# Designing a minibinder against adenine methyltransferase

The target is adenine methyltransferase.

Target sequence: MNTSFERAKNSTDEWYTPRYIIDALGEFDTDPCSPMVPPFKTANTMYNKENDGLVQEWVGRVWLNPPYSRPLINKFIERMVKHNNGIALVFNRLDSKLFQEQLLDKATSMLIMKGRIKFLRDSGEQGGSAGCGSVLFAFGEENDLSLMASGIEGKYIQLK

Starting binder sequence: MPSLEELSKLAVAVYRGLRARASPDLARRLDDIYRRYRAARPKTGEEVLAYIREMHAAFLEAIQ

The predicted pose of the binder on its target:
């Protein structure tokens, strides 16, 4: 079912990835969806809303924590599929067309994270857990290997 | 293709990451693969990647 409340989910579009996740997965070269004021560096090159990461060059290993506005999330995920070198962090939406057709069908592996991530916003807005669990999708062999070896709690599943 | 240096760092990271939480059986397999890797001192990225893939396969078998 489509979540018609995505417009009211201000905190989900700007939720920050906890540092331990990035540290466990190694160094990334590009983050095309950085918050405006990131609490730490996720990649060597970081683009934000003012840069429009979709028109920028994606170099090397990409860390993707996409915005959840419907047209943008699709475009970023499709771009990652074509780039095929990186890791995407998304909410577990098994029923969604995006999840099935672009993530499950195209990624190399996935990790269904145990528990719910406690994200933080830079602006100091309300806290709270995500409405659902999170999944890491690896695109390309190097990222699959990093995900497998990361030690992040969850269920690792080889997809290809 | 990642460079030989990048793949060599990945081999260490994969071994240590998997070893830290391995069951006794997986640990013995990982230790054997890693000892062979270290003794071989591979000189190409392809050779290094072959050892990484052995550790990957051992892990996949262990979680089946």
């Amino acid at each position: 079912m489509n979540t018609s409340f995505e417009r009211a989910k201000n905190s989900t579009d700007e939720w920050y990835t906890p540092r331990y996740i990035i540290d466990a997965l190694g160094e990334f070269d590009t983050d095309p969806c950085s918050p405006m004021v990131p609490p730490f560096k996720t990649a060597n090159t970081m683009y934000n809303k003012e840069n429009d990461g979709l028109v920028q060059e994606w170099v090397g290993r990409v860390w993707l924590n996409p915005p959840y506005s419907r047209p943008l999330i699709n475009k970023f995920i499709e771009r990652m599929v074509k780039h095929n070198n990186g890791i995407a962090l998304v909410f577990n939406r098994l029923d969604s067309k995006l999840f099935q057709e672009q993530l499950l069908d195209k990624a190399t592996s996935m990790l269904i994270m145990k528990g719910r991530i406690k994200f933080l916003r830079d602006s100091g807005e309300q806290g709270g857990s995500a409405g659902c669990g999170s999944v890491l999708f690896a695109f390309g062999e190097e990222n699959d290997l990093s995900l497998m070896a990361s030690g992040i709690e969850g269920k690792y599943i080889q997809l290809k | 293709m990642p460079s030989l240096e990048e793949l060599s760092k990945l081999a260490v990271a994969v071994y240590r990451g998997l070893r830290a939480r391995a069951s006794p059986d997986l640990a013995r397999r990982l230790d054997d693969i890693y000892r062979r890797y270290r003794a071989a001192r591979p000189k190409t990225g392809e050779e290094v990647l072959a050892y990484i893939r052995e550790m990957h396969a051992a892990f996949l078998e262990a979680i089946q």

All structures and outcomes described here come from computational prediction of the interface, not from measurement.

1. The first candidate carries G17R in helix 1 of the binder, where Gly17 only grazes the target's Ala149. The mutation is computed to be unfavorable. The binder can no longer be placed reliably on the target, so there are no contacts to explain the result, and the starting design remains the current lead.

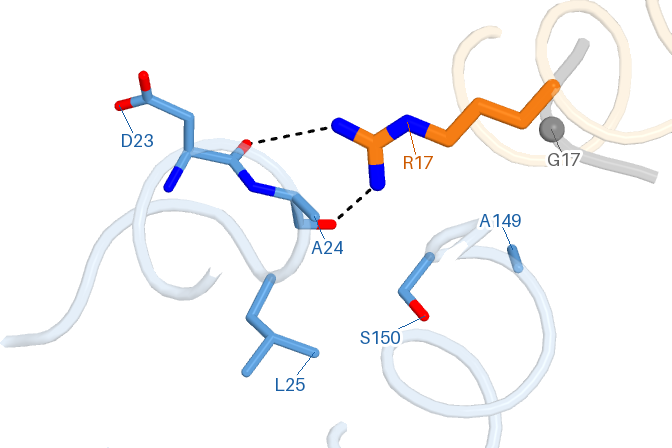
G17R beside target Asp23, Ala24, Leu25, Ala149 and Ser150, with the old side chain in gray, the new one in orange and target residues in blue. Dashes in these pictures mark polar contacts in a single prediction; the text counts only contacts that most of the models share.

2. L10F, R53E and L60I come together, replacing side chains that touch target Leu145, form a salt bridge with Glu141 and lie against Tyr156, respectively. The set is computed to be unfavorable, and no dependable binding mode emerges. Repulsion between the new Glu53 and target Glu141 is a plausible cause, though it cannot be separated from the other changes.

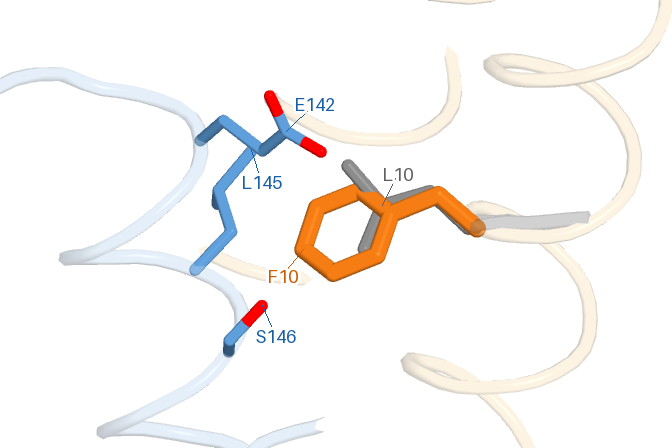
L10F, overlaid on the earlier pose, near target Glu142, Leu145 and Ser146.

3. M55F alters a helix 3 methionine that has no lasting contact with the target. The computed effect is unfavorable. The binder's placement becomes uncertain, perhaps because the rigid ring disturbs the packing of its own helices.

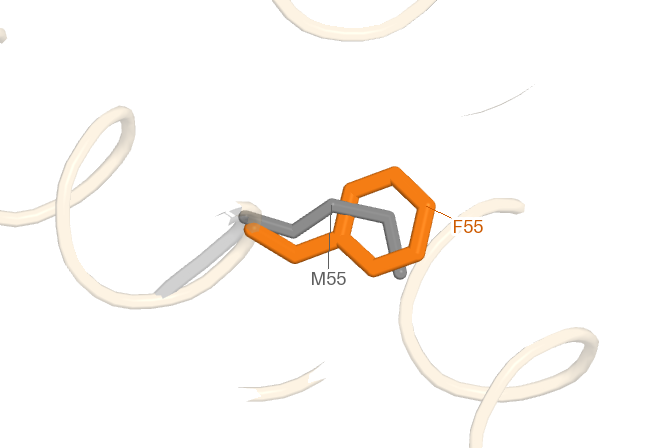
M55F, overlaid on the earlier pose, with no target residue close enough to show.

4. This candidate combines E6R, V14A and G17R in helix 1. Glu6 has no steady partner, while Val14 rests on target Ala149 and Gly17 brushes it. The combination is computed to be strongly favorable and becomes the current lead. Arg6 forms a salt bridge with target Asp29, Ala14 only skims Ala149, and Arg17 hydrogen-bonds to the backbone of target Ala24 while lying against Ala149 and Ser150. The binder's Pro2, Lys9 and His56 also gain contacts with target Glu142, Glu27 and Asp144, respectively. Trading negative for positive charge probably suits this acidic surface, but no single mutation can be credited.

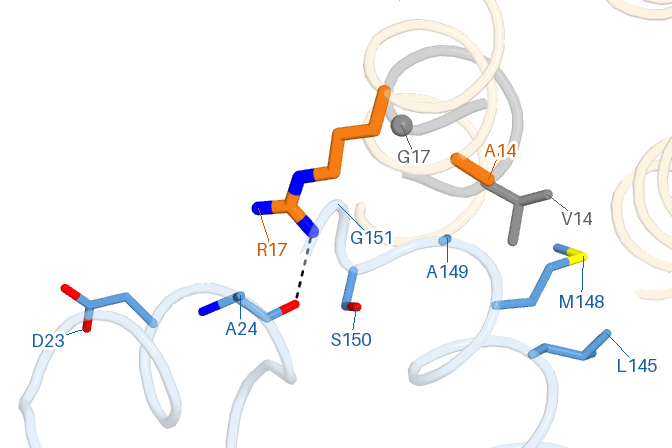
G17R and V14A among target residues including Ala24, Leu145, Ala149 and Ser150.

5. H56K replaces a helix 3 histidine that hydrogen-bonds to target Asp144, Tyr156 and Gln158 and rests on Leu145 and Met148. Computed to be favorable, the mutation is carried forward. Lys56 keeps the nonpolar contacts and the bond to Gln158, and it now forms a salt bridge with Asp144. Its full positive charge seems to outweigh the loss of the bond to Tyr156 and of two nearby contacts, binder Phe59 with Tyr156 and binder Leu60 with Gln158.

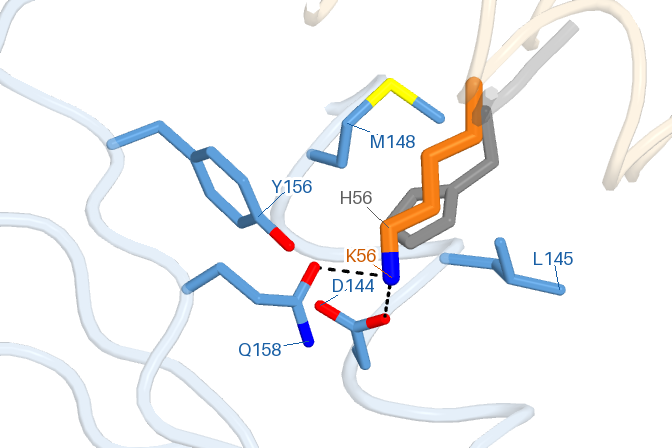
H56K with target Asp144, Leu145, Met148, Tyr156 and Gln158.

6. A14I enlarges a binder residue that is just within reach of target Ala149. The change is computed to be neutral and is not kept. Ile14 touches both Leu145 and Ala149, but binder Leu10 and Arg17 lose target Ser146 and Ser150. Binder Arg6 gains a bridge to target Glu142 while approaching the like-charged Arg61, so gains and losses may cancel.

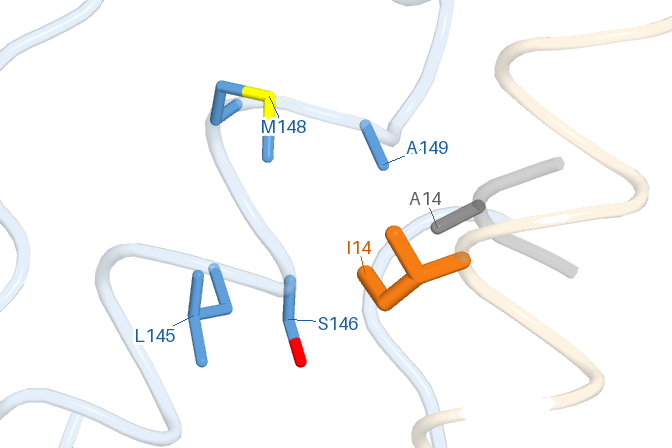
A14I with target Leu145, Ser146, Met148 and Ala149.

7. L49A shortens a helix 3 leucine that lies against target Glu141. The computed outcome is strongly unfavorable. Ala49 makes no lasting contact, and binder Arg17 loses its packing against target Ala24. Position 49 appears to need enough bulk to reach the target, which may also steady the rest of the interface.

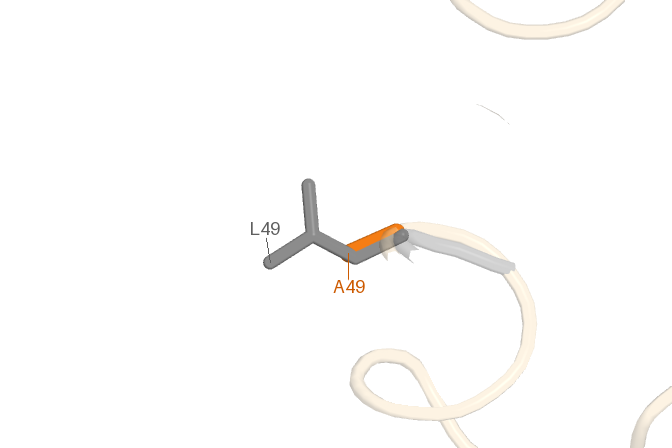
L49A, with the old binder overlaid on the new pose and no target residue close enough to show.

8. I52L exchanges a helix 3 isoleucine, in contact with target Leu145, for its isomer. This is computed to be favorable, and the candidate becomes the current lead. Leu52 touches the same residue, and binder Phe59 regains target Tyr156. Leucine generally suits a helix better than the β-branched isoleucine and may let helix 3 sit more snugly.

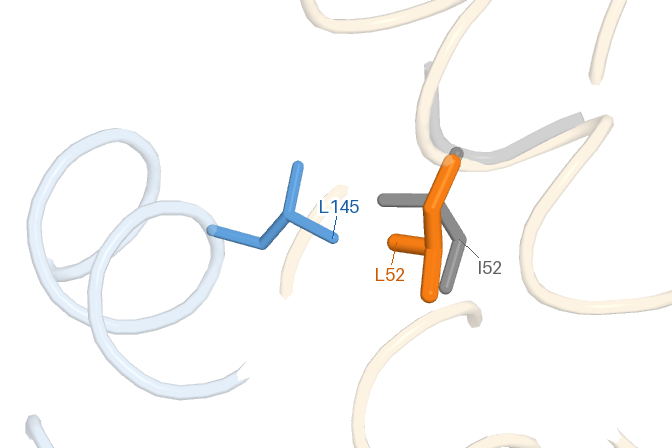
I52L beside target Leu145.

9. P2D, L10N and K56Q are made together. Pro2, in a loop, touches target Glu142, Leu10 touches Ser146, and Lys56 holds the salt bridge to Asp144. The trio is computed to be strongly unfavorable. Asp2 has no steady partner, Asn10 makes only glancing contacts, and Gln56 hydrogen-bonds to target Asp144 and Tyr156 but cannot form an ion pair. Binder Arg6 also trades its bridges to target Glu27 and Asp29 for one to Glu142. Poorer charge matching and lost nonpolar contact could both contribute.

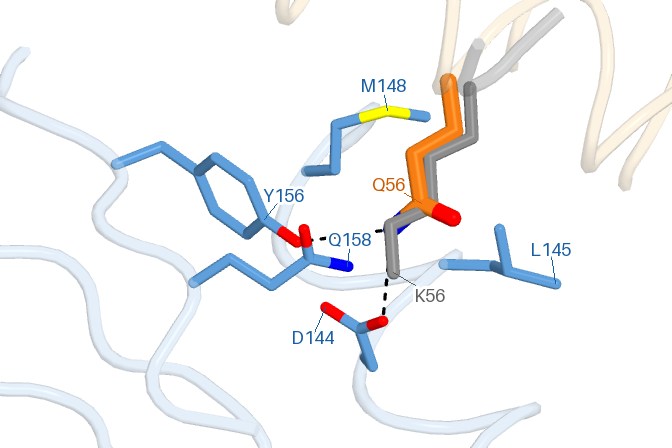
K56Q with target Asp144, Leu145, Met148, Tyr156 and Gln158.

10. L52D, R53A and F59L all fall in helix 3, where Leu52 meets target Leu145, Arg53 pairs with Glu141, and Phe59 lies against Met148 and Tyr156. Their computed effect is strongly unfavorable, leaving no trustworthy placement of the binder. A charge facing a nonpolar patch, a missing salt bridge and a lost ring are each possible causes.

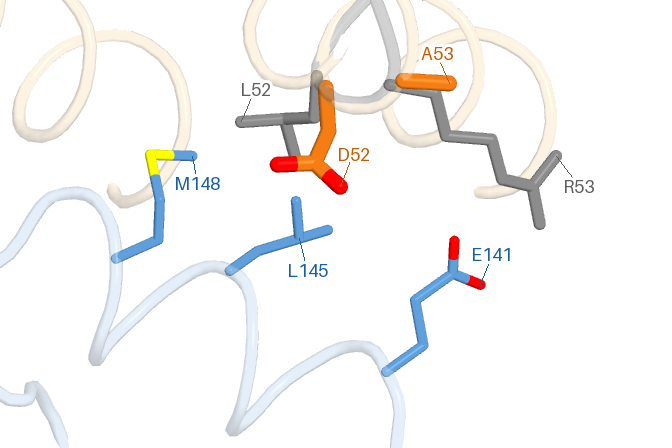
L52D and R53A, overlaid on the earlier pose, near target Glu141, Leu145 and Met148.

11. R17G removes the binder arginine that bonds to the backbone of target Ala24 and touches Ser150. The reversion is computed to make little difference, so the current lead keeps Arg17. Gly17 only grazes target Ala149, while binder Leu10 picks up Leu145. The arginine's contacts thus seem dispensable, which suggests that candidate 4 owed more to its other mutations.

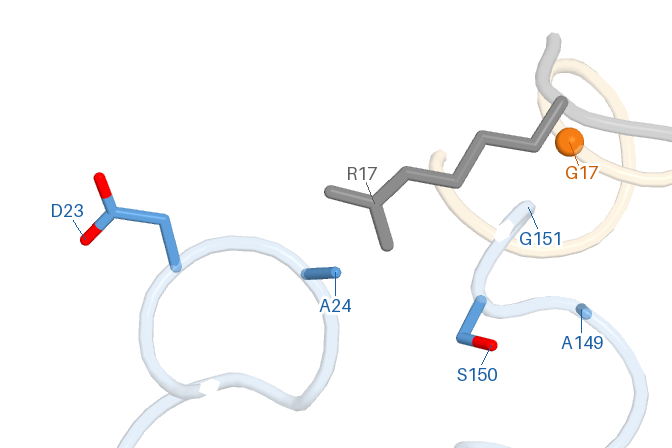
R17G with target Asp23, Ala24, Ala149, Ser150 and Gly151.

12. P2Y replaces the loop proline resting on target Glu142. The computed result is neutral, and the proline stays. Tyr2 touches the same glutamate, binder Leu7 and Leu10 gain contacts, and binder Leu18 loses target Ala149. The larger ring apparently offers no net advantage.

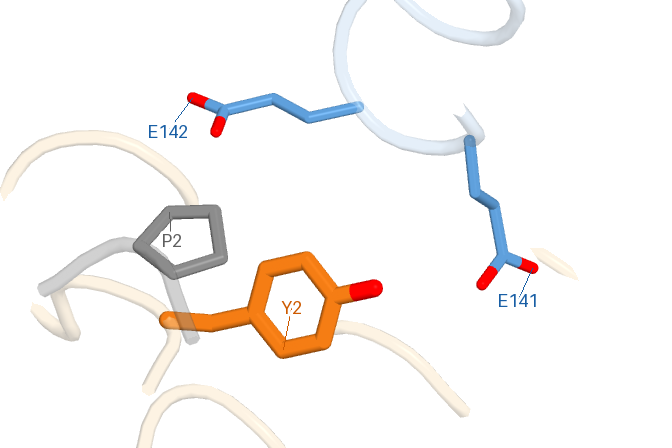
P2Y beside target Glu141 and Glu142.

13. This candidate joins R6E, R17L and L52I. In the current lead, Arg6 bridges target Glu27 and Asp29, Arg17 contacts Ala24 and Ser150, and Leu52 touches Leu145. Together the mutations are computed to be strongly unfavorable. The binder shifts, leaving Glu6 and Ile52 without steady partners and bringing Leu17 onto target Leu145. Returning an acid to position 6 probably repels the target's acidic loop, although L52I also undoes an earlier gain and R17L is untested alone.

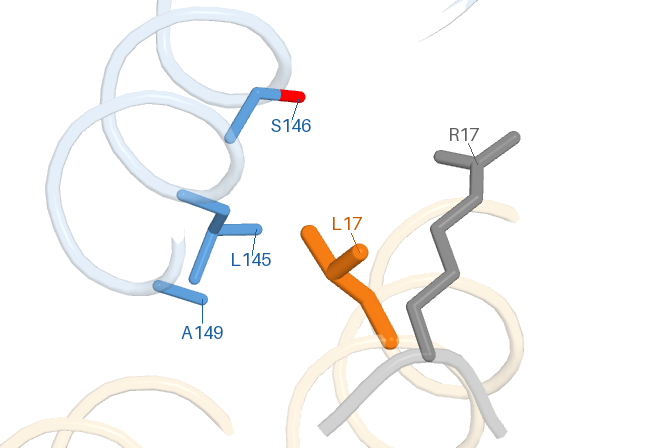
R17L, with the old binder overlaid on the new pose, near target Leu145, Ser146 and Ala149.

14. F59Y adds a hydroxyl to the binder ring that lies against target Met148 and Tyr156. It is computed to be neutral and is not adopted. Tyr59 keeps both contacts, suggesting that the ring does the work and the hydroxyl adds little.

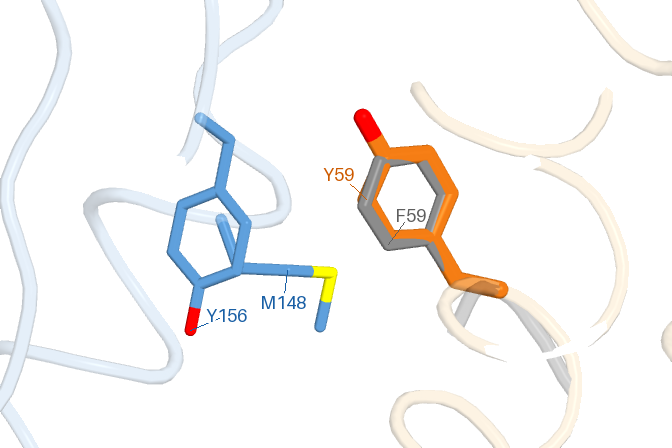
F59Y with target Met148 and Tyr156.

15. L49M changes the binder leucine next to target Glu141. The computed outcome is essentially unchanged, and Leu49 is retained. Met49 still reaches Glu141 and also touches Leu145. Set beside L49A, this points to a need for a sizable nonpolar side chain more than for one exact shape.

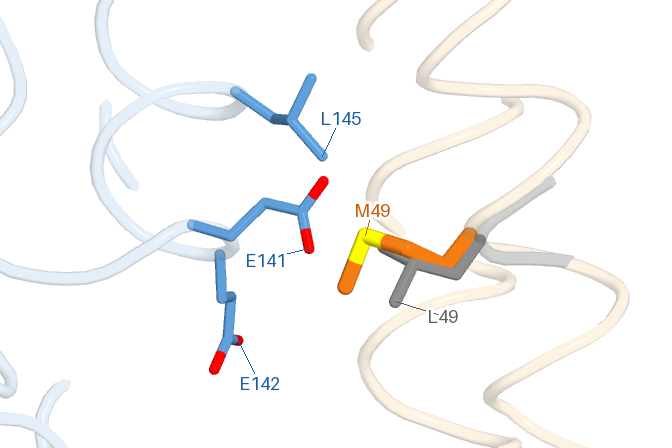
L49M with target Glu141, Glu142 and Leu145.

16. R38K alters a helix 2 arginine that has no stable contact with the target. The swap is computed to be neutral and is left out. Lys38 finds no partner either, and it preserves the charge, which probably explains the tolerance.

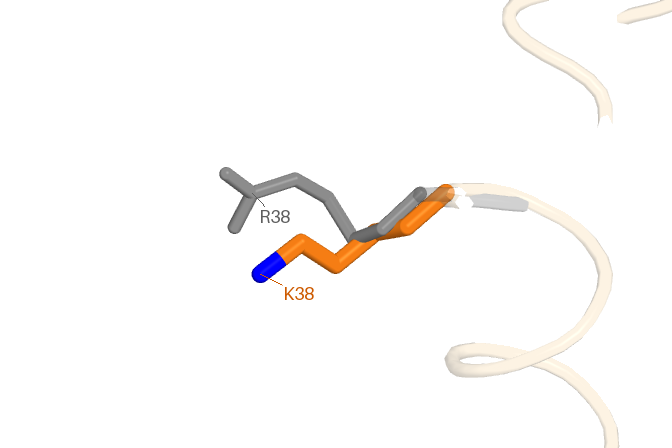
R38K, with no target residue close enough to show.

17. A57R replaces a helix 3 alanine that does not steadily engage the target. With a neutral computed effect, it leaves the current lead unchanged. Arg57 forms no lasting contact, so added positive charge seems of little use without an acidic partner within reach.

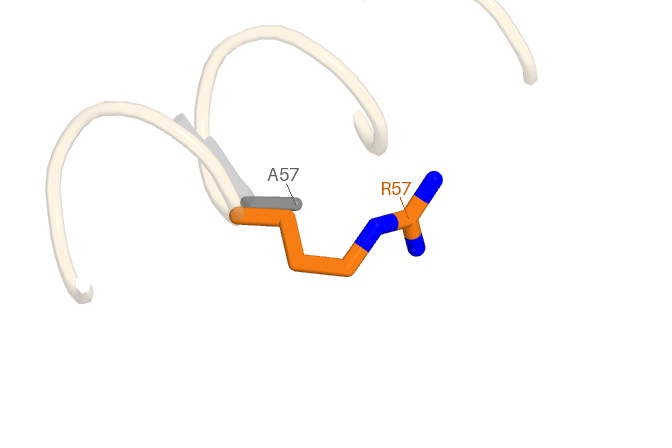
A57R, with no target residue close enough to show.

The best design overall is candidate 8, which carries E6R, V14A, G17R, I52L and H56K. It is computed to be far more favorable than the starting binder, and its interface is predicted with confidence.

Final binder sequence: MPSLERLSKLAVAAYRRLRARASPDLARRLDDIYRRYRAARPKTGEEVLAYLREMKAAFLEAIQ

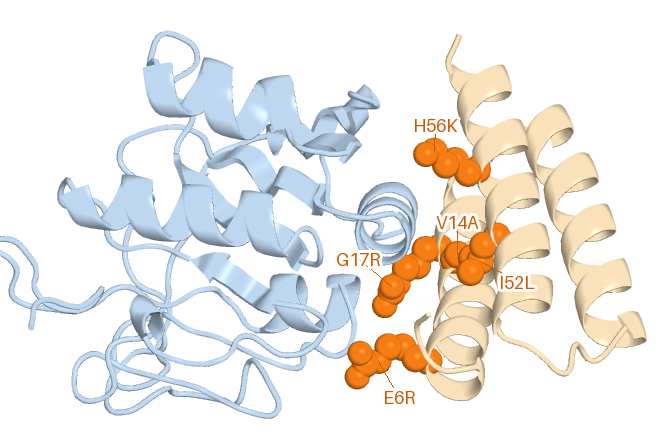
The final complex, with the target in pale blue, the binder in pale orange and side chains that differ from the start as orange spheres.

The predictions favor a binder that covers the target's nonpolar Leu145, Met148, Ala149 and Tyr156 and pairs with the acids around them. Binder Leu18, Leu52, Phe59 and Leu60 supply the cover, with leucine preferred to isoleucine at position 52 and either phenylalanine or tyrosine accepted at 59. Position 49 calls for a side chain such as leucine or methionine that reaches target Glu141. The salt bridges run from binder Arg6 to target Glu27 and Asp29, from Arg53 to Glu141, and from Lys56 to Asp144, though only the lysine's benefit is isolated by a single mutation.

In the improved designs, binder positions 2, 14, 17, 38 and 57 tolerate the single changes tried. The predictions argue against alanine at 49 and, in the starting design, against phenylalanine at 55 or arginine at 17 on its own. Less directly, through combined mutations, they disfavor acids at 6, 52 or 53 and the loss of positive charge at 56.